# Minibinder contacts on a Klebsiella RpiR family regulator

A tryptophan in a loop, beside a glutamine and amid polar side chains, marks this site on an RpiR family transcriptional regulator from Klebsiella pneumoniae. The binder is a miniprotein of 81 residues. All structures and binding effects described here are computed, and none is measured.

Target sequence: KGMTEKEVIEEIYKYIPYEECRKMAEVINNSRSVIILSNSFLFNIANVMRESISSSNRKVYLVERSNNELIKTILRKVDCVFILTLTGQWINSCQYINNVSEKSQLCLISGSVPAILKNKPIHTIELNNYPQMLYANYFSHKYLESIVFNIVQSVI

Starting binder: MDLDDFMSLQGKKLSKKELEKAQKELEEWAKKNNIKVDFKFEISPSKKDKTVYDLTVTVPYVDLNDGKKQQIIVDILLLKQ

The binder's first helix initially lies against target Phe41 and the loop running from Leu86 to Trp90, while its third strand meets target Ala136 and Asn137. Each step is compared with the parent sequence, the best design up to that point.

## The first helix and the strands

Step 1, M7A, is predicted to improve binding. Binder Met7, in the first helix, rests against target Phe41 and Leu86, whereas alanine only grazes them, and binder Gln10 now reaches target Asn137. The smaller side chain may let the helix settle more comfortably. Ala7 is carried forward.

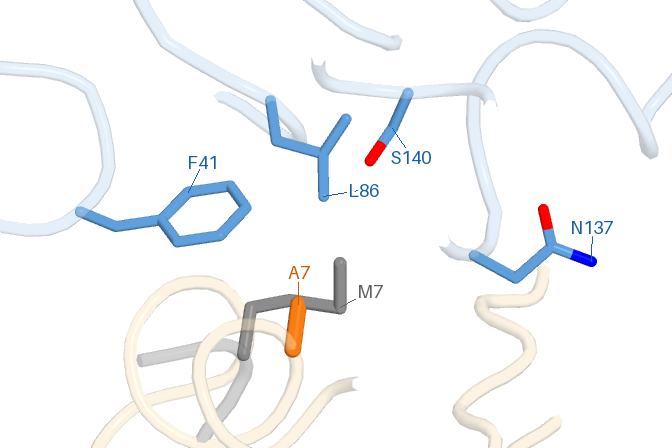
M7A near target Phe41, Leu86 and Asn137, with the old side chain gray, the new one orange and target residues blue. These views use one predicted model apiece and draw its polar contacts as dashes; a bond that most other predictions lack is treated as absent in the text.

In step 2, E42D gives a predicted loss. Neither acid at this first-strand position has a lasting target contact, yet the binder shifts, losing the salt bridge from its Asp66 to target Lys118 and the hydrogen bond from its Asp75 to target Asn137. The effect appears indirect, perhaps because aspartate suits strands poorly. Glu42 stays.

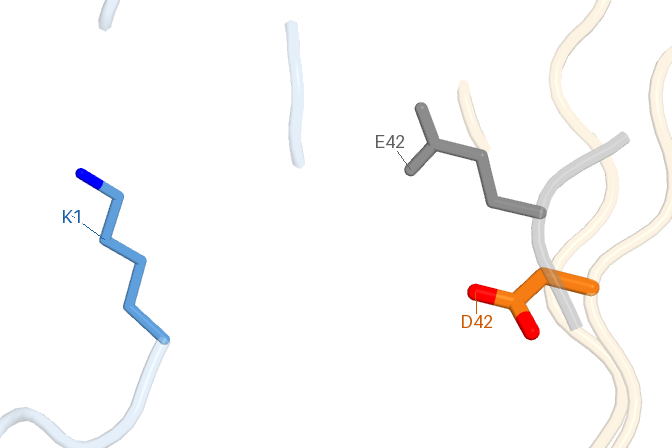
E42D, shown with target Lys1.

With D63L in step 3, predicted binding is essentially unchanged. Binder Asp63, in the second strand, only brushes target Gln89. Leucine sits against it more fully, but binder Asp75 loses its hydrogen bond to target Asn137, and the two effects may cancel. The change is not adopted.

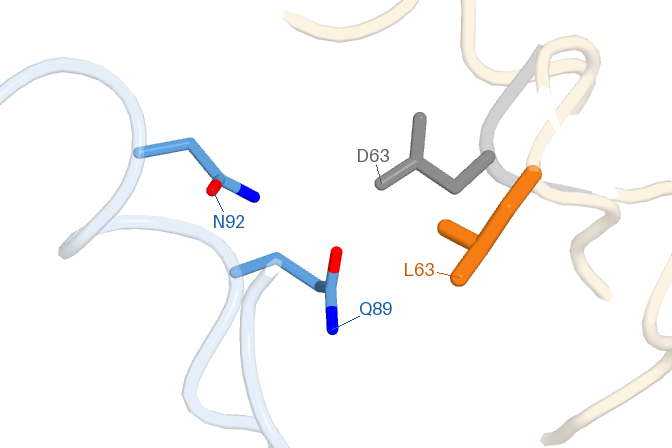
D63L beside target Gln89 and Asn92.

## The amino terminus and other contacts

Step 4, D2L, brings a large predicted loss. Binder Asp2, just ahead of the first helix, forms a salt bridge with target Arg65, which leucine cannot do. The variant has no reliable placement on the target, suggesting that the charge pair helps locate this end of the binder. Asp2 remains.

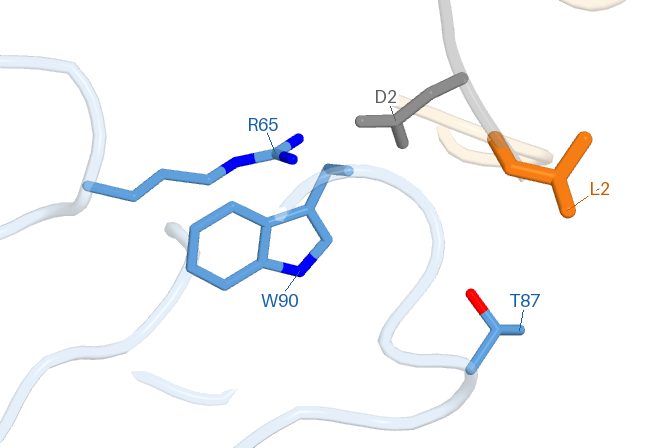
D2L laid onto the earlier design's pose, with target Arg65, Thr87 and Trp90.

Step 5 combines D2H, Q10L and D75W, and predicted binding is greatly reduced. In the parent sequence, Asp2 pairs with target Arg65, while loop residue Gln10 touches target Asn137 and third-strand Asp75 hydrogen-bonds to it. The variant's position is uncertain. Losing the acid at position 2 could suffice, but the changes cannot be separated, and all are discarded.

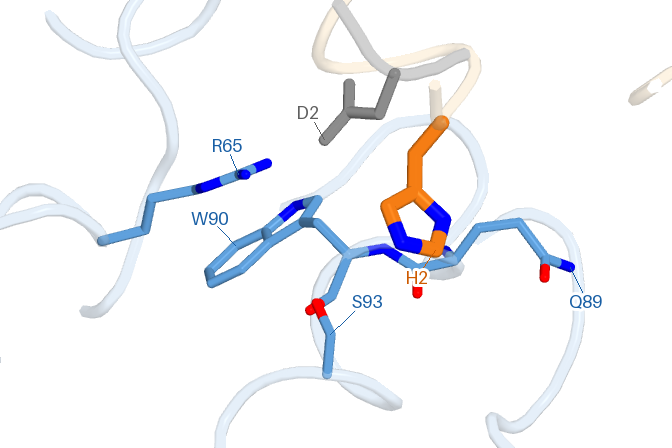
D2H with target Arg65, Gln89, Trp90 and Ser93.

L3S, in step 6, is predicted to impair binding severely. Binder Leu3, in the first helix, lies against target Thr87 and Gln89, and with serine no dependable arrangement emerges. Even these polar target residues offer carbon atoms to cover, probably better served by leucine, which is retained.

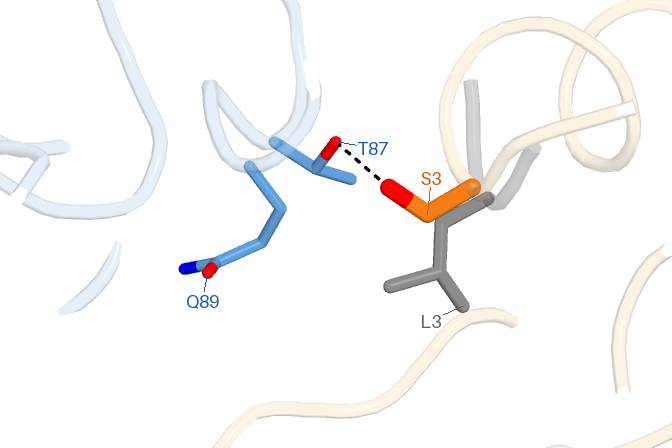
L3S next to target Thr87 and Gln89.

Step 7 makes D2F, Q71Y and I73H together, for a predicted loss. Besides the Asp2 salt bridge to target Arg65, this disturbs the third strand, where binder Gln71 contacts target Gln132 and binder Ile73 contacts target Ala136. The variant cannot be placed with confidence, and no single change can be blamed. The parent sequence stands.

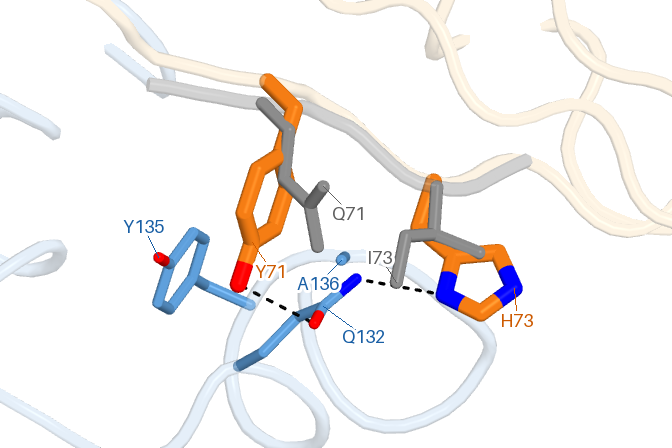
I73H and Q71Y with target Gln132, Tyr135 and Ala136.

## Around the target's Thr87, Gln89 and Trp90

Step 8, N65Y, yields a large predicted gain. Binder Asn65, in a loop, has no persistent partner. Tyrosine hydrogen-bonds to the backbone of target Gly88, Gln89 and Asn92, and nestles among target Gln89, Asn92, Ser112, Val113 and Pro114. A ring tipped with a hydroxyl plausibly suits a recess offering both carbon surface and free backbone groups.

The binder also moves: its Tyr61 meets target Thr87, and its Asp63 hydrogen-bonds to target Gln89 and Ser112. In exchange, binder Ile35, Asp66 and Gln70 give up, respectively, packing with target Gln89, the Lys118 salt bridge and a hydrogen bond to Asn128. Tyr65 joins the parent sequence.

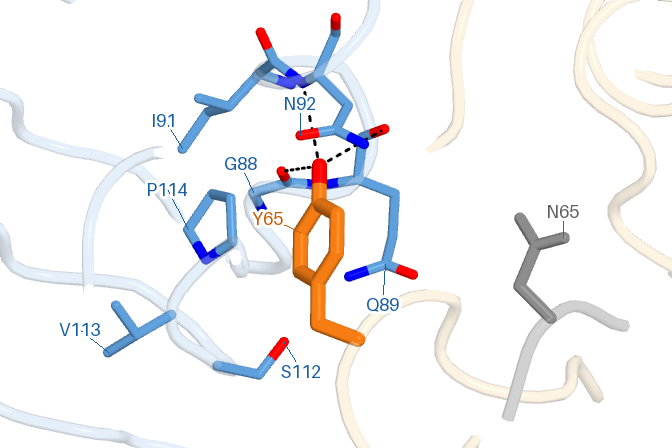
N65Y with the old binder laid onto the new pose, among target Gly88, Gln89, Asn92, Ser112, Val113 and Pro114.

In step 9, D4M sharply reduces predicted binding. Binder Asp4, in the first helix, hydrogen-bonds to the backbone of target Leu86 and Thr87 and to the side chains of Thr87 and Trp90, while its own backbone bonds to target Asn39. Methionine presumably cannot replace the carboxylate in this network, and the variant finds no well-defined position. It is set aside.

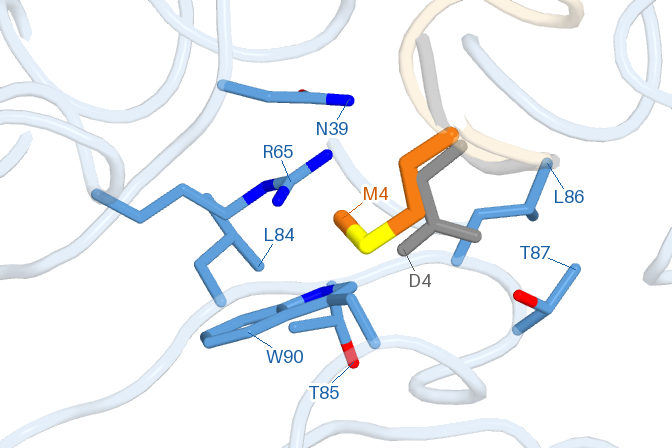
D4M laid onto the earlier design's pose, with target Asn39, Leu86, Thr87 and Trp90.

Step 10 places a ring at the same position, D4F, with a large predicted loss. Phenylalanine offers no side-chain acceptor for target Leu86, Thr87 or Trp90, and the placement is again unreliable. Both substitutions point to a need for a compact polar group, so Asp4 stays.

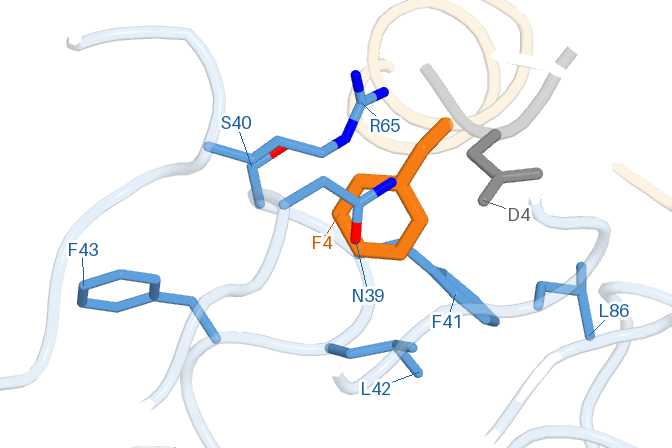
D4F laid onto the earlier design's pose, with target Asn39, Phe41, Arg65 and Leu86.

Step 11 introduces S15T, E42K and V62I, and predicted binding is improved. Binder positions 15, in a loop, and 42, in the first strand, make no sustained target contact before or after. Second-strand Ile62 skims target Gln89 much as valine does. The contacts do not explain the gain, and all three changes are carried forward without individual credit.

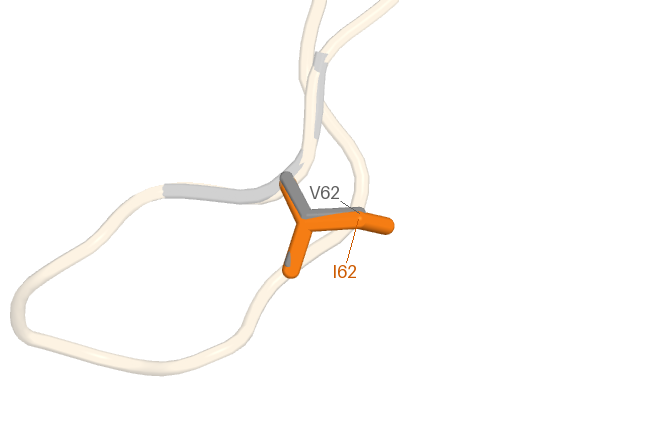
V62I, with no target residue close enough to be drawn.

The combination of S8W, W29S and D66Y in step 12 is predicted to impair binding greatly. In the parent sequence, first-helix Ser8 hydrogen-bonds to target Ser40 and touches Phe41, second-helix Trp29 covers target Gln89 and Trp90, and loop residue Asp66 bonds to target Asn128. The variant has no trustworthy placement. Crowding, lost ring contact or lost hydrogen bonds could each contribute, and none of the changes is kept.

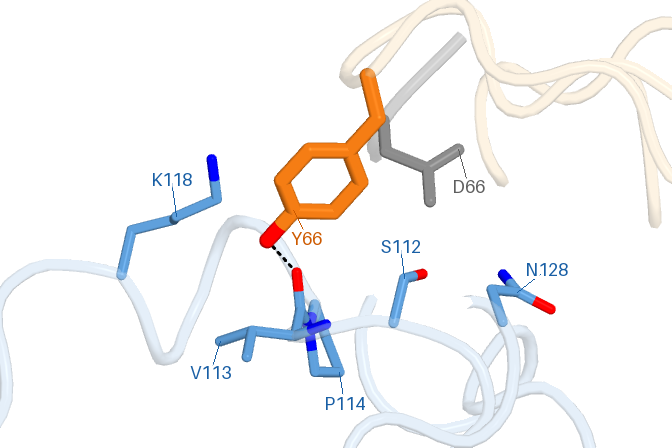
D66Y with target Ser112, Val113, Pro114, Lys118 and Asn128.

For step 13, N33Q, I35Y and D63Y together give a large predicted loss. Binder Asn33, in the second helix, and Ile35, in a loop, make only glancing contact with target Ser93 and Gln89, respectively. Binder Asp63, however, now hydrogen-bonds to target Gln89, Ser112 and Asn128, so its tolerance of leucine in step 3 may no longer apply. With the variant's position unresolved and the changes untested singly, the cause stays open. The set is dropped.

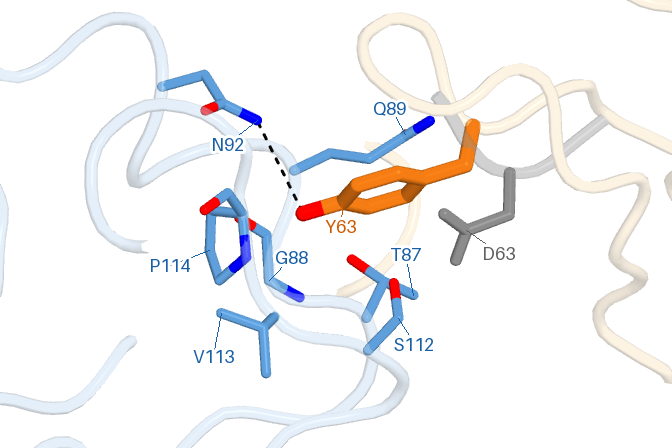
D63Y with target Thr87, Gln89, Asn92 and Ser112.

## The loop and strand facing Gln89 and Asn128

Step 14, L64P, leaves predicted binding much reduced. The backbone of binder Leu64 hydrogen-bonds to target Gln89, which proline scarcely reaches. Binder Tyr61 also loses contact with target Thr87 and Gln89, and binder Asp4 its bond to the Gly88 backbone. Proline lacks an amide hydrogen and restricts the backbone, either of which could upset this loop. Leu64 is retained.

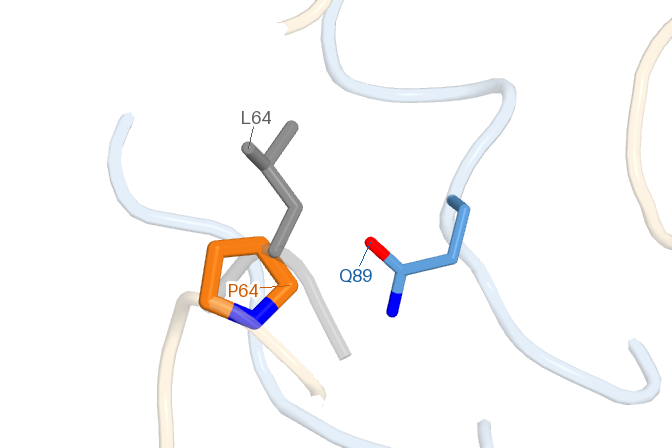
L64P beside target Gln89.

Step 15 makes the reversion Y65N, at a large predicted loss. Asparagine keeps none of the tyrosine's contacts with the target recess between Gly88 and Pro114, and binder Asp63 loses its hydrogen bond to target Gln89. Binder Ile35 regains contact with that glutamine and Asp4 rearranges its bonds, apparently without compensating. Tyr65 stays.

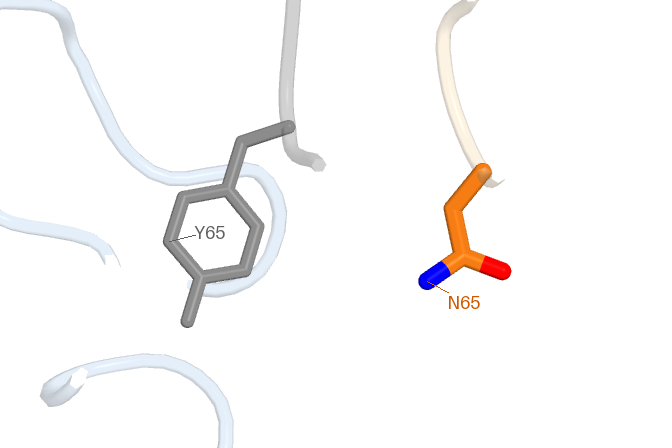
Y65N with the old binder laid onto the new pose and no target residue close enough to be drawn.

Q70L, in step 16, produces a predicted gain. Binder Gln70, in the third strand, lies against target Asn128 and Tyr135, while leucine keeps only the Asn128 contact. Binder Lys68 gains a hydrogen bond to the Asn128 backbone, and binder Asp2 leaves target Trp90. The benefit may come from better seating of the strand. Leu70 is carried forward.

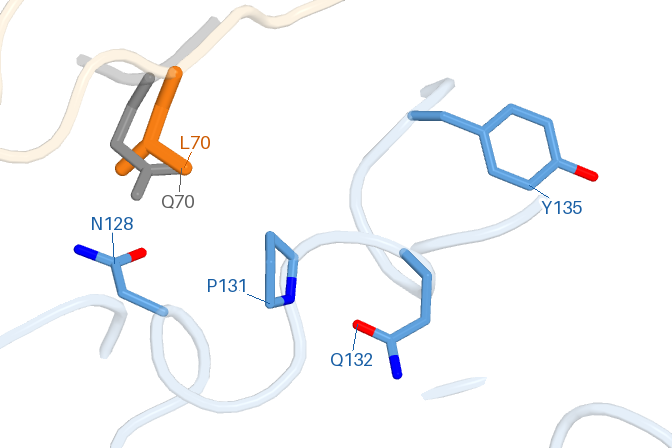
Q70L with target Asn128, Pro131, Gln132 and Tyr135.

In step 17, Q71M is predicted to impair binding. Binder Gln71 lightly touches target Leu134 and Tyr135, whereas Met71 makes a backbone hydrogen bond to target Gln132. Binder Ile73 gains a backbone bond to target Ala136, and binder Asp2 and Asp4 gain contacts with Trp90. However, binder Asp4, Asp5 and Ala7 lose hydrogen bonds to target Thr85, Asn39 and Asn137, respectively. These first-helix losses may outweigh the additions, and Gln71 remains.

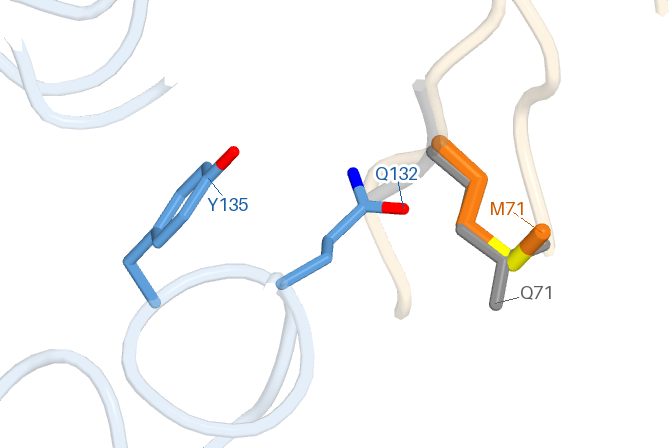
Q71M with target Gln132 and Tyr135.

Step 18 applies Y65N to the parent sequence containing Leu70, and predicted binding is greatly reduced. Asparagine here hydrogen-bonds to the backbone of target Val113 and touches Lys118, but lacks the tyrosine's bonds to Gly88, Gln89 and Asn92. Binder Asp4 and Asp5 also lose bonds to target Gly88 and Asn39, respectively. The short amide again seems a poor substitute for the ring, and Tyr65 is kept.

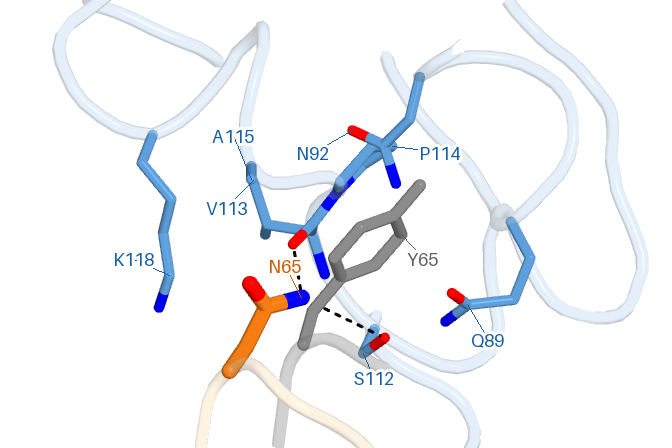
Y65N with target Gln89, Asn92, Ser112, Val113, Pro114 and Lys118.

## The interface as a whole

The best design is that of step 16, carrying M7A, S15T, E42K, V62I, N65Y and Q70L. Its interface is confidently modelled, and its predicted binding is much improved over the start.

Final binder: MDLDDFASLQGKKLTKKELEKAQKELEEWAKKNNIKVDFKFKISPSKKDKTVYDLTVTVPYIDLYDGKKLQIIVDILLLKQ

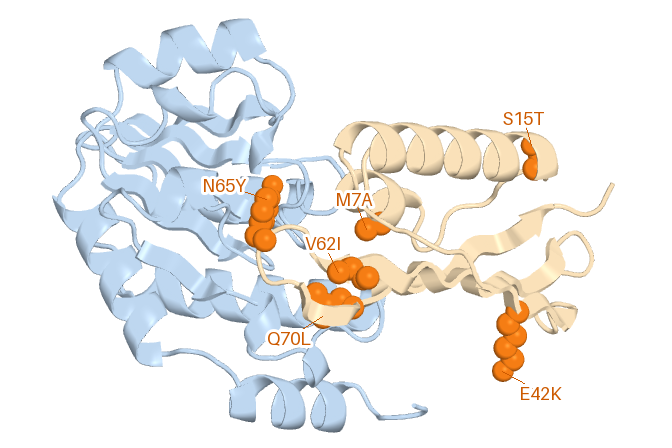
The whole final complex, with the target pale blue, the binder pale orange and side chains differing from the start as orange spheres.

The predictions favor a binder held at two places. At the amino terminus, they favor an acid at position 2 facing target Arg65, leucine at 3 against target Thr87, and aspartate at 4 bonding into the target's Thr85 to Gly88 stretch beside Trp90. Alanine is preferred to methionine at 7, near target Phe41.

In the binder's loop, they favor tyrosine at 65, reaching the target's Gly88, Gln89 and Asn92 backbone and lying against Val113 and Pro114. It is supported by binder Asp63 and the Leu64 backbone, both bonded to target Gln89, with leucine at 70 against target Asn128.

Choices the predictions disfavor are hydrophobic replacements for binder Asp2 or Asp4, serine at 3, aspartate at 42, proline at 64, asparagine at 65 and methionine at 71.